Nanobody recognition of a helix-turn-helix regulator

A leucine on one of the target's helices, approached by several binder side chains at once, marks the centre of this site. The target is a helix-turn-helix transcriptional regulator from Burkholderiales, and the binder is a nanobody. Every structure and binding outcome described here is computed, and none is measured.

Target sequence: MRNEVLSDAELGLEGFIRQRKLLGDRIFPASAATLWRHVKEGKFPAPVKLSIGITAWRVADVVAWQRARLESAGAK

Starting nanobody: EVQLVESGGGLVQPGRSLTLSCAASGFTIDNLLMGWYRQAPGKQRELVAAILGLLALYADSVKGRFTISRDNAKNSIYLQMNSLRPEDTALYYCAALQLGFGPDKVYWGQGTQVTVSS

This is the structural model for those sequences.
Amino acid sequence: MRNEVLSDAELGLEGFIRQRKLLGDRIFPASAATLWRHVKEGKFPAPVKLSIGITAWRVADVVAWQRARLESAGAK
Amino acid sequence: EVQLVESGGGLVQPGRSLTLSCAASGFTIDNLLMGWYRQAPGKQRELVAAILGLLALYADSVKGRFTISRDNAKNSIYLQMNSLRPEDTALYYCAALQLGFGPDKVYWGQGTQVTVSS
Repeated sequence: MRNEVLSDAELGLEGFIRQRKLLGDRIFPASAATLWRHVKEGKFPAPVKLSIGITAWRVADVVAWQRARLESAGAK
Repeated sequence: EVQLVESGGGLVQPGRSLTLSCAASGFTIDNLLMGWYRQAPGKQRELVAAILGLLALYADSVKGRFTISRDNAKNSIYLQMNSLRPEDTALYYCAALQLGFGPDKVYWGQGTQVTVSS
């Protein structure tokens, strides 16, 4: 079984991450409930629907969100 | 006690390479957001690279030249710096980042100096 999340070198900023990986690898380091609340509130990027029953996040959007948090942490 | 210890800095000529290392103690780096920051004199500390699991990201100024990696068995992260330029001169900090939904916490190392000069 292949890993659904590819390395940055393989993806560039292309590719998708499913909720299981997003939460399990602590890319979004909170509960599923908090994740969906942040999506609703516009504080985390909205997912895309790849097909019926398949919802995922664009790697580029997640990276941009994480970069902003990391840059803010370093400036203080 | 949580500690991050950087090593590998030094004085090098432009175009050369260095590898920075950061060894963590008092915690395991597994599944933690880890990063490298740098601060040049008179400037704000800026993100260089970060890694979480298989996901790495880089500042635009170092993309294609620097590579962050992690070795969970050695409880360490690394920064391979190629094609170094004078503007890469800075004090380089390792960081462990807890950017959750309470107060943000960043654990900083002491820093290792990188100087790129003719």

Numbering runs sequentially along each chain, without an antibody scheme. The central leucine is target L70. At the start, binder L33, L47, A50, L57, L97 and L99 surround it, and binder Y37 hydrogen-bonds to its backbone. Nearby, binder L52 and L55 of CDR2 rest on target I27, while binder F101 of CDR3 covers the target loop at F28, P29 and A30. This design is the first running best.

1. L99→M is predicted to impair binding. The CDR3 leucine lies against target R69, L70 and A73 and makes a backbone hydrogen bond to R69. Methionine is also hydrophobic, but its flexible, unbranched chain may fit this helical surface less well. The mutant cannot be placed reliably, so its contacts are unknown, and leucine stays.

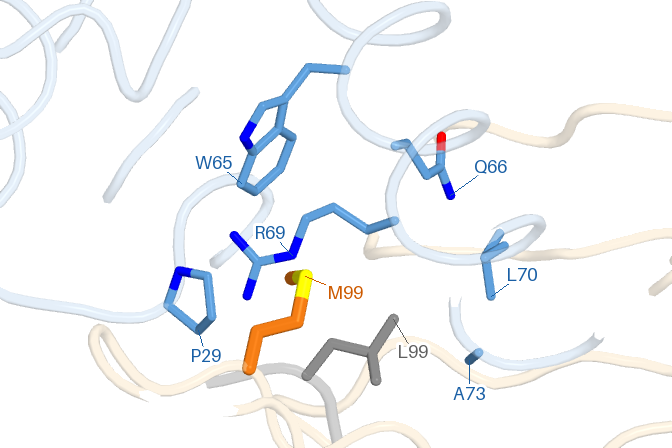
L99→M beside target P29, W65, R69 and L70, with the old side chain gray, the new one orange and target residues blue. Dashes in these pictures mark polar contacts in a single prediction; the text counts only contacts that most of the models share.

2. N31→D + L33→E leaves predicted binding about the same. In CDR1, binder N31 only grazes target R26, whereas aspartate forms a salt bridge with it. Glutamate at 33 keeps the leucine's contact with target L70, hydrogen-bonds to Q66 and pairs with R69. The cost of stripping water from these charges may cancel their benefit. Neither edit is kept.

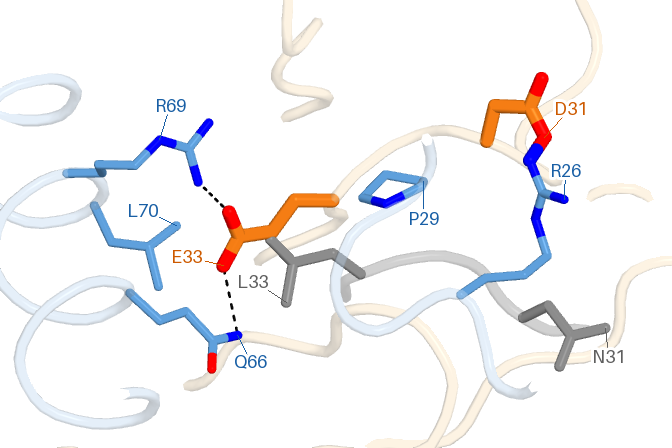
N31→D + L33→E with target R26, Q66, R69 and L70.

3. L54→I makes no appreciable difference to predicted binding. The CDR2 leucine brushes target V5, and the isoleucine makes a main-chain hydrogen bond with the backbone of target L6. Such a bond needs no particular side chain and appears to add little here. The running best keeps L54.

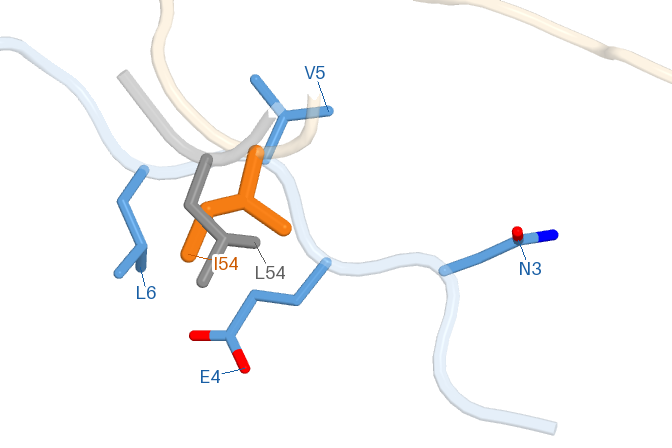
L54→I near target N3, E4, V5 and L6.

4. With L57→M + F101→W, predicted binding is impaired. Binder L57 spans target V63, Q66, R67 and L70, while binder F101 reaches from the target loop to T34 and H38. Both edits preserve hydrophobicity but change shape. No dependable pose emerges to show which is responsible, and both are dropped.

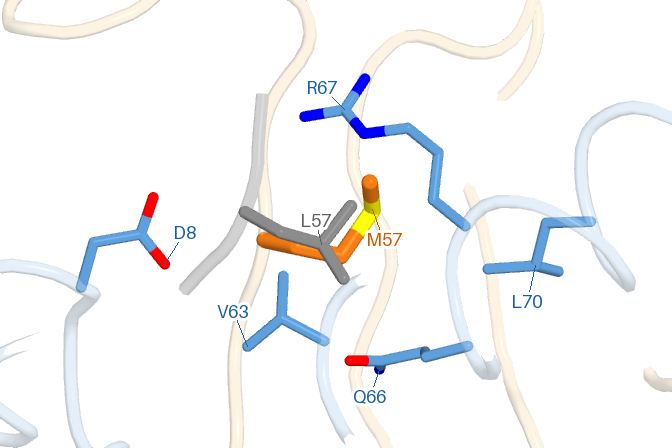
L57→M among target V63, Q66, R67 and L70.

5. L99→W + F101→V is predicted to impair binding. The pair adds bulk where binder L99 meets target R69 and L70, and removes the ring that covers target F28 and P29. Either could spoil the fit of CDR3, but the mutant's placement is too uncertain to tell. The starting design stands.

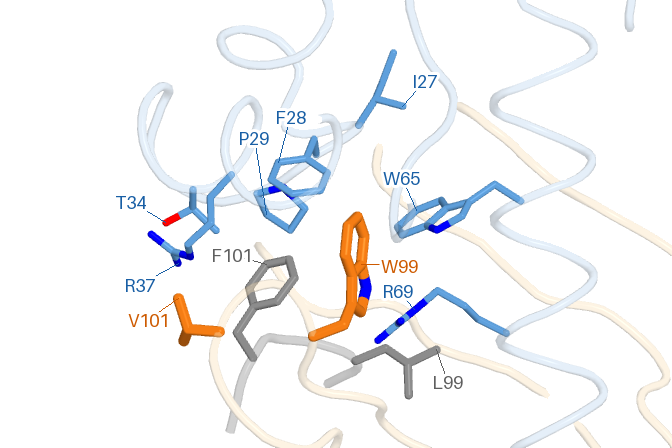
L99→W + F101→V with target F28, P29, W65 and R69.

6. A50→M + A56→H weakens predicted binding. Binder A50 sits against target L70, and binder A56 lies just within reach of target D8. Both CDR2 side chains grow, but without a trustworthy pose the contacts offer no explanation. Neither edit is carried forward.

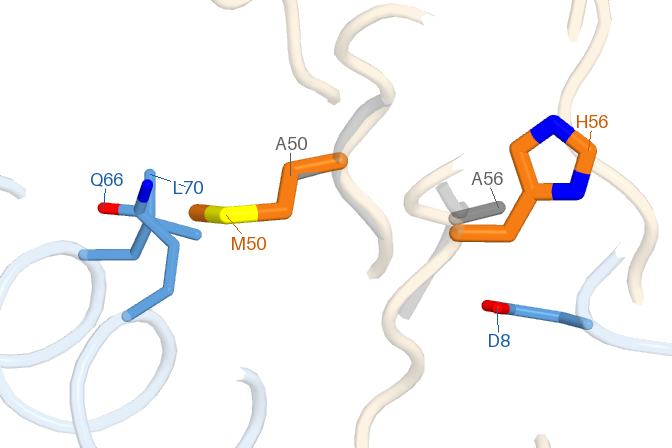
A50→M + A56→H laid onto the earlier design's pose, with target D8, Q66 and L70.

7. For L57→Y + L97→E, the prediction is impaired binding. Both binder leucines help enclose target L70. Tyrosine may crowd the helix, and glutamate would put a charge beside a nonpolar side chain, though the mutant has no reliable pose to support either idea. The leucines remain.

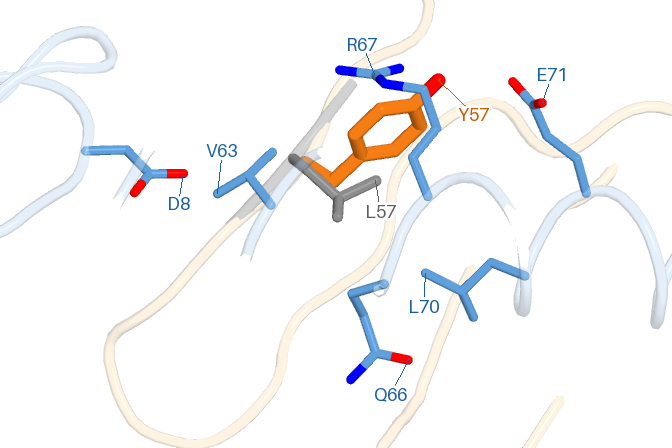
L57→Y laid onto the earlier design's pose, with target V63, Q66, R67 and L70.

8. A56→N + F101→Y is predicted to improve binding greatly. The tyrosine keeps the phenylalanine's contacts with target T34 and H38, leaves the loop, and hydrogen-bonds to target R37. Binder N56 holds no steady contact. The pose also shifts: binder L52 moves from target I27 to V63 and gains a backbone hydrogen bond to Q66, binder L54 replaces L55 on target I27, and binder L57 loses target Q66. The new bonds and the reseated CDR2 plausibly explain the gain, but neither edit can be credited alone. This mutant becomes the running best.

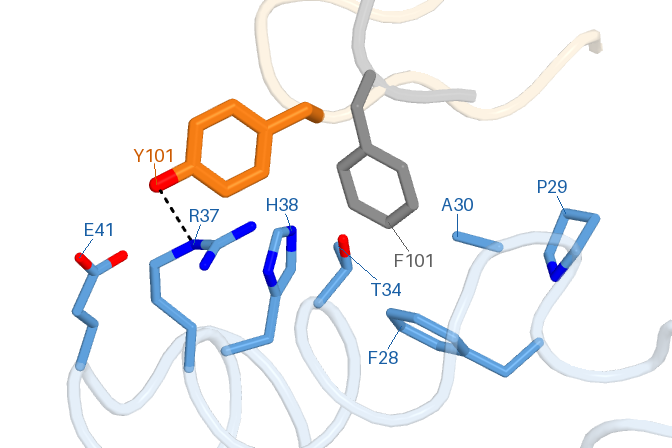
F101→Y with target F28, P29, T34, R37 and H38.

9. D104→Q + V106→L sharply impairs predicted binding. In the running best, binder D104 forms a salt bridge with target R69, and binder V106 rests on target A73. Glutamine removes the charge, and leucine needs more room. Losing the ion pair is a plausible cause, but the edits come together and the mutant cannot be confidently placed. Both are discarded.

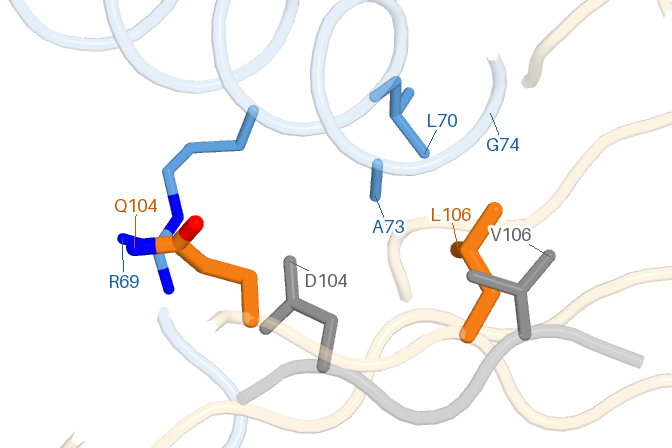
D104→Q + V106→L beside target R69, L70, A73 and G74.

10. After L33→T + A50→F, predicted binding is essentially unchanged. Threonine gives up most of the leucine's contact with target Q66 and L70, while phenylalanine meets L70 as alanine does. Binder L99 gains target Q66 and L70, but binder L52 and L97 lose contacts. One side chain's growth may offset the other's shrinkage. The pair is not adopted.

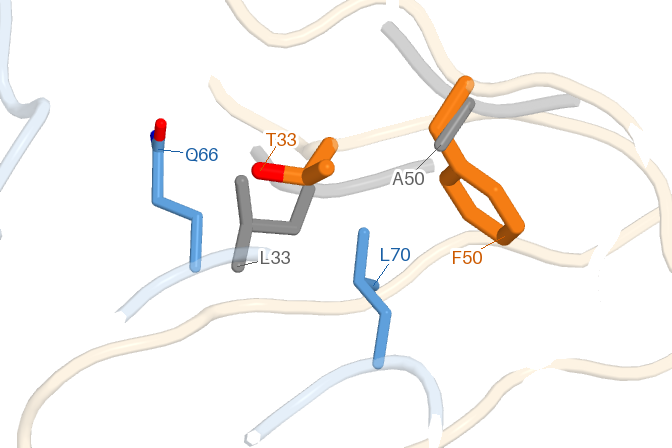
L33→T + A50→F with target Q66 and L70.

11. L57→I + L97→I has little effect on predicted binding. Binder position 57 still touches target R67, and position 97 keeps target L70 while losing R69 and A73. Binder L55 picks up target G12. These hydrophobic isomers seem tolerated together, but the running best does not change.

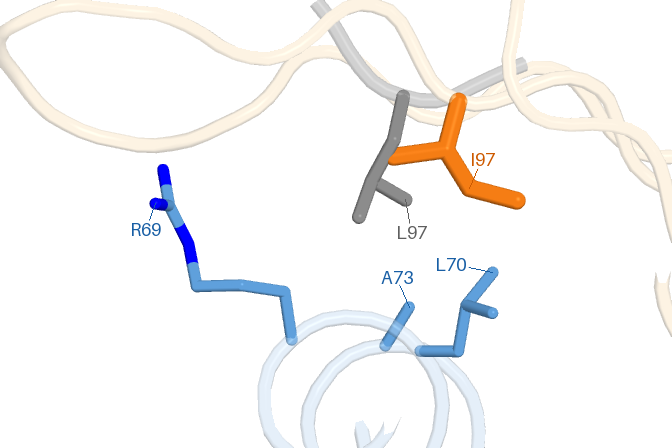
L97→I against target R69, L70 and A73.

12. L33→H + L97→I is predicted to impair binding. Where binder L33 presses on target Q66 and L70, histidine only skims them, and binder I97 again retains just L70. Binder L52 trades target V63 for L70. Since I97 is tolerated in mutant 11, the polar ring is the likelier cause, although it is not tested alone. Both edits are dropped.

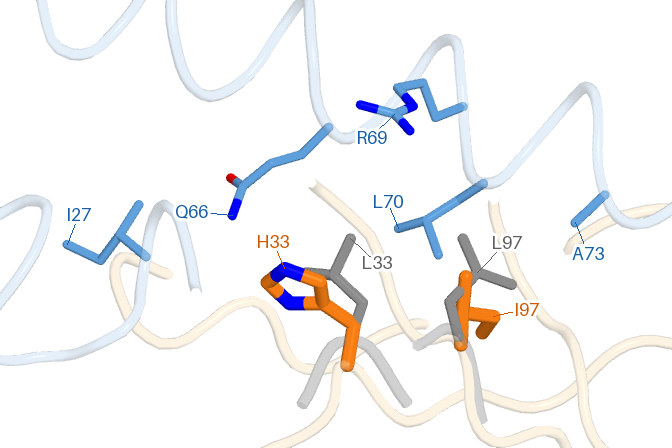
L33→H + L97→I with target I27, Q66, R69, L70 and A73.

13. G100→L brings a large loss in predicted binding. The glycine scarcely reaches target R69, whereas leucine lies on target F28, P29 and W65 and makes a backbone hydrogen bond to H38. The pose shifts, however. Binder Y58 gains a backbone hydrogen bond to target R67, but binder L33 and L52 lose their hold on target Q66, and L52 also leaves V63. The local gain appears to cost the fit elsewhere, and the mutant is set aside.

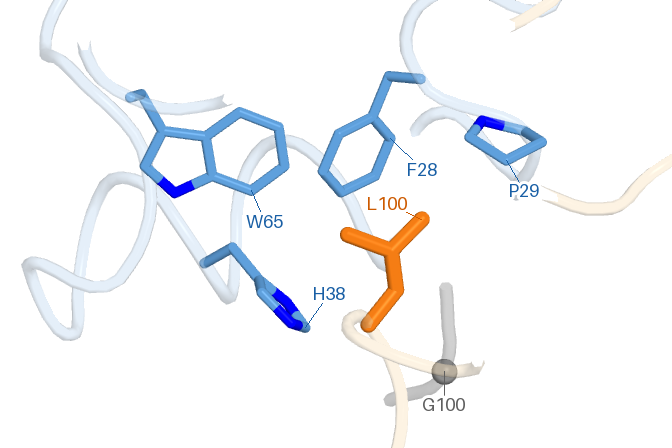
G100→L with target F28, P29, H38 and W65.

14. L33→S + L54→N is predicted to impair binding severely. Binder L33 covers target Q66 and L70, and binder L54 covers target I27 and V62. Small polar replacements would remove hydrophobic cover from two patches at once. This remains an inference, as the mutant has no dependable pose, and both leucines stay.

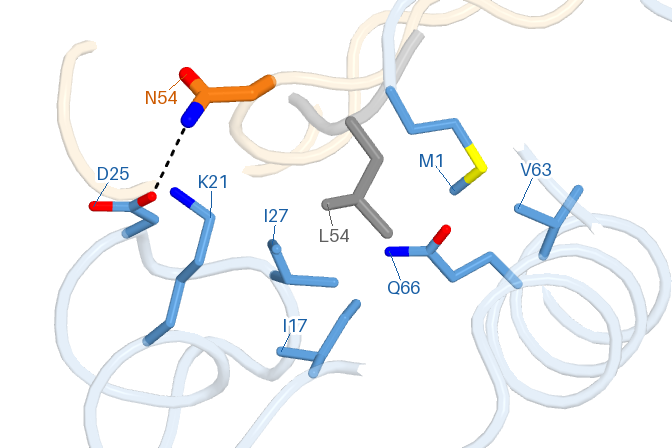
L54→N near target I17, D25, I27 and V63.

15. G100→L + Y101→P improves predicted binding. Unlike the glycine, binder L100 settles on target F28, P29 and A30. Proline gives up the tyrosine's contacts with target T34, R37 and H38 and makes no lasting ones itself. This mutant differs from mutant 13 only by the proline, so position 101 decides whether the leucine is accommodated. Proline may shape CDR3 suitably, or removing tyrosine may relieve competition between two large neighbours. Both edits enter the running best.

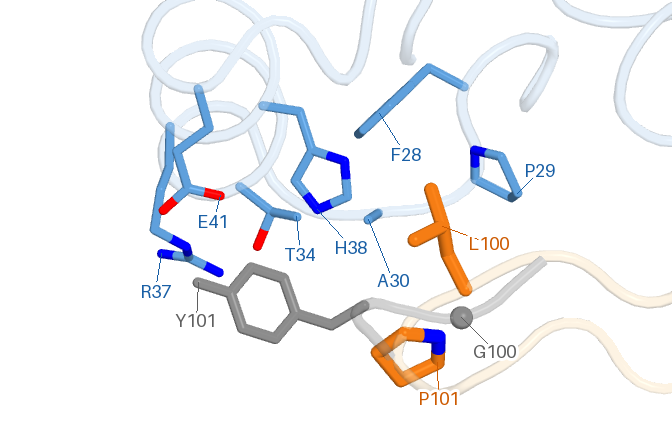
G100→L + Y101→P with target F28, P29, A30, R37 and H38.

16. L100→V leaves predicted binding about level. Valine covers the same three target loop residues and also touches W65. Binder N31 gains a hydrogen bond to target R26, while binder L97 loses target R69. The patch seems to accept either branched hydrophobe, and the running best retains leucine.

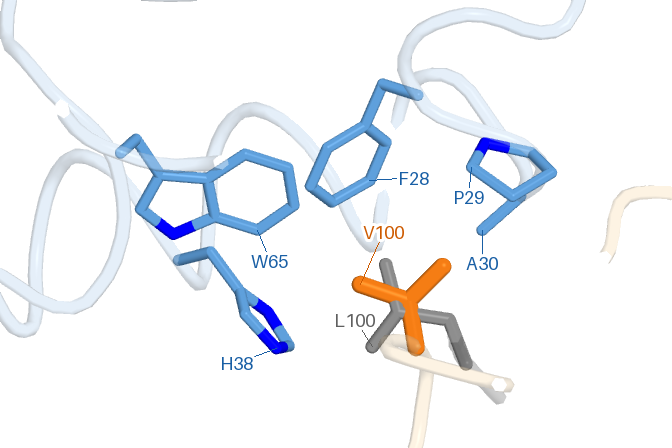
L100→V beside target F28, P29, A30 and W65.

17. L52→G is predicted to improve binding. The leucine contacts target V63 and Q66, with a backbone hydrogen bond to the latter, while glycine only grazes target I27 and Q66. Binder L54 gains target V63. The contacts alone hardly explain the result, though extra room or backbone freedom may let CDR2 settle more comfortably. The edit is carried forward.

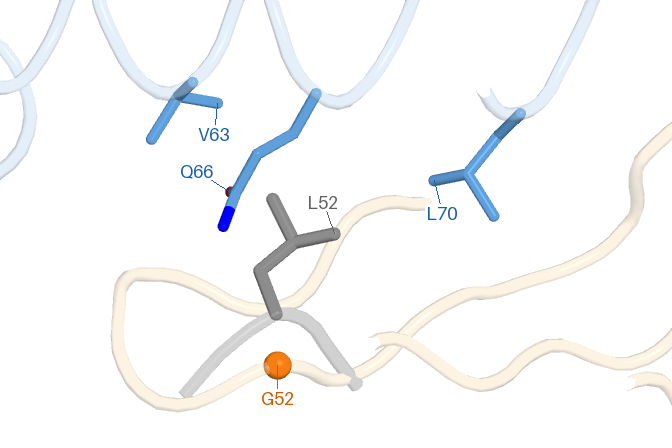
L52→G with target V63, Q66 and L70.

18. With G52→D + L100→I, predicted binding falls steeply. Aspartate hydrogen-bonds to target Q66, and isoleucine keeps target F28, P29 and W65 while exchanging A30 for H38. Binder Y58 gains a backbone hydrogen bond to target R67, but binder L33, L57 and L97 lose target Q66, V63 and R69 respectively. Because the similarly branched valine is tolerated at 100, a partly buried charge at 52 is the stronger suspect, though unproven. Neither edit is kept.

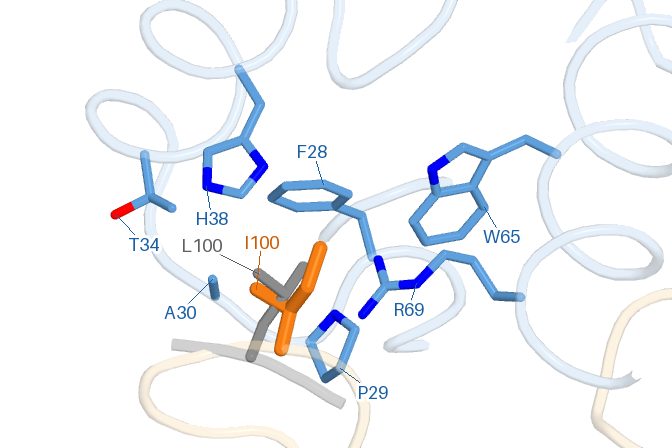
L100→I with target F28, P29, A30, H38 and W65.

The best design overall is mutant 17, which differs from the start by L52→G + A56→N + G100→L + F101→P. It is predicted to bind far better than the starting nanobody, and its interface is modelled with moderate confidence.

Final nanobody: EVQLVESGGGLVQPGRSLTLSCAASGFTIDNLLMGWYRQAPGKQRELVAAIGGLLNLYADSVKGRFTISRDNAKNSIYLQMNSLRPEDTALYYCAALQLLPGPDKVYWGQGTQVTVSS

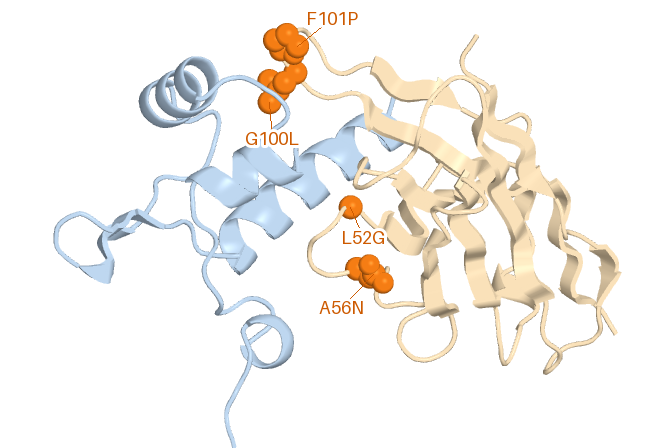
The whole final complex, with the target pale blue, the binder pale orange and side chains that differ from the start as orange spheres.

The predictions favor a mostly hydrophobic grip on this target. Binder L33, Y37, L47, A50 and L97 enclose target L70, with Y37 also bonding to its backbone. Binder leucines 54, 55 and 57 together cover target I27, V62, V63 and R67. Binder L99 and a leucine or valine at 100 cover the target's P29 loop and W65, with proline at binder position 101 in support. Toward the end of the helix, binder D104 pairs with target R69, and binder V106 and W108 rest on target A73 and G74. At binder position 52, glycine is preferred to leucine.

The predictions disfavor methionine at binder position 99 and leucine at 100 next to tyrosine at 101. Less certainly, since the evidence comes from paired edits, they disfavor acids at 52 or 97, small polar residues at both 33 and 54, and loss of the charge at 104. New salt bridges and hydrogen bonds do not reliably improve predicted binding, and an added contact appears most useful when the packing along the target helix survives it.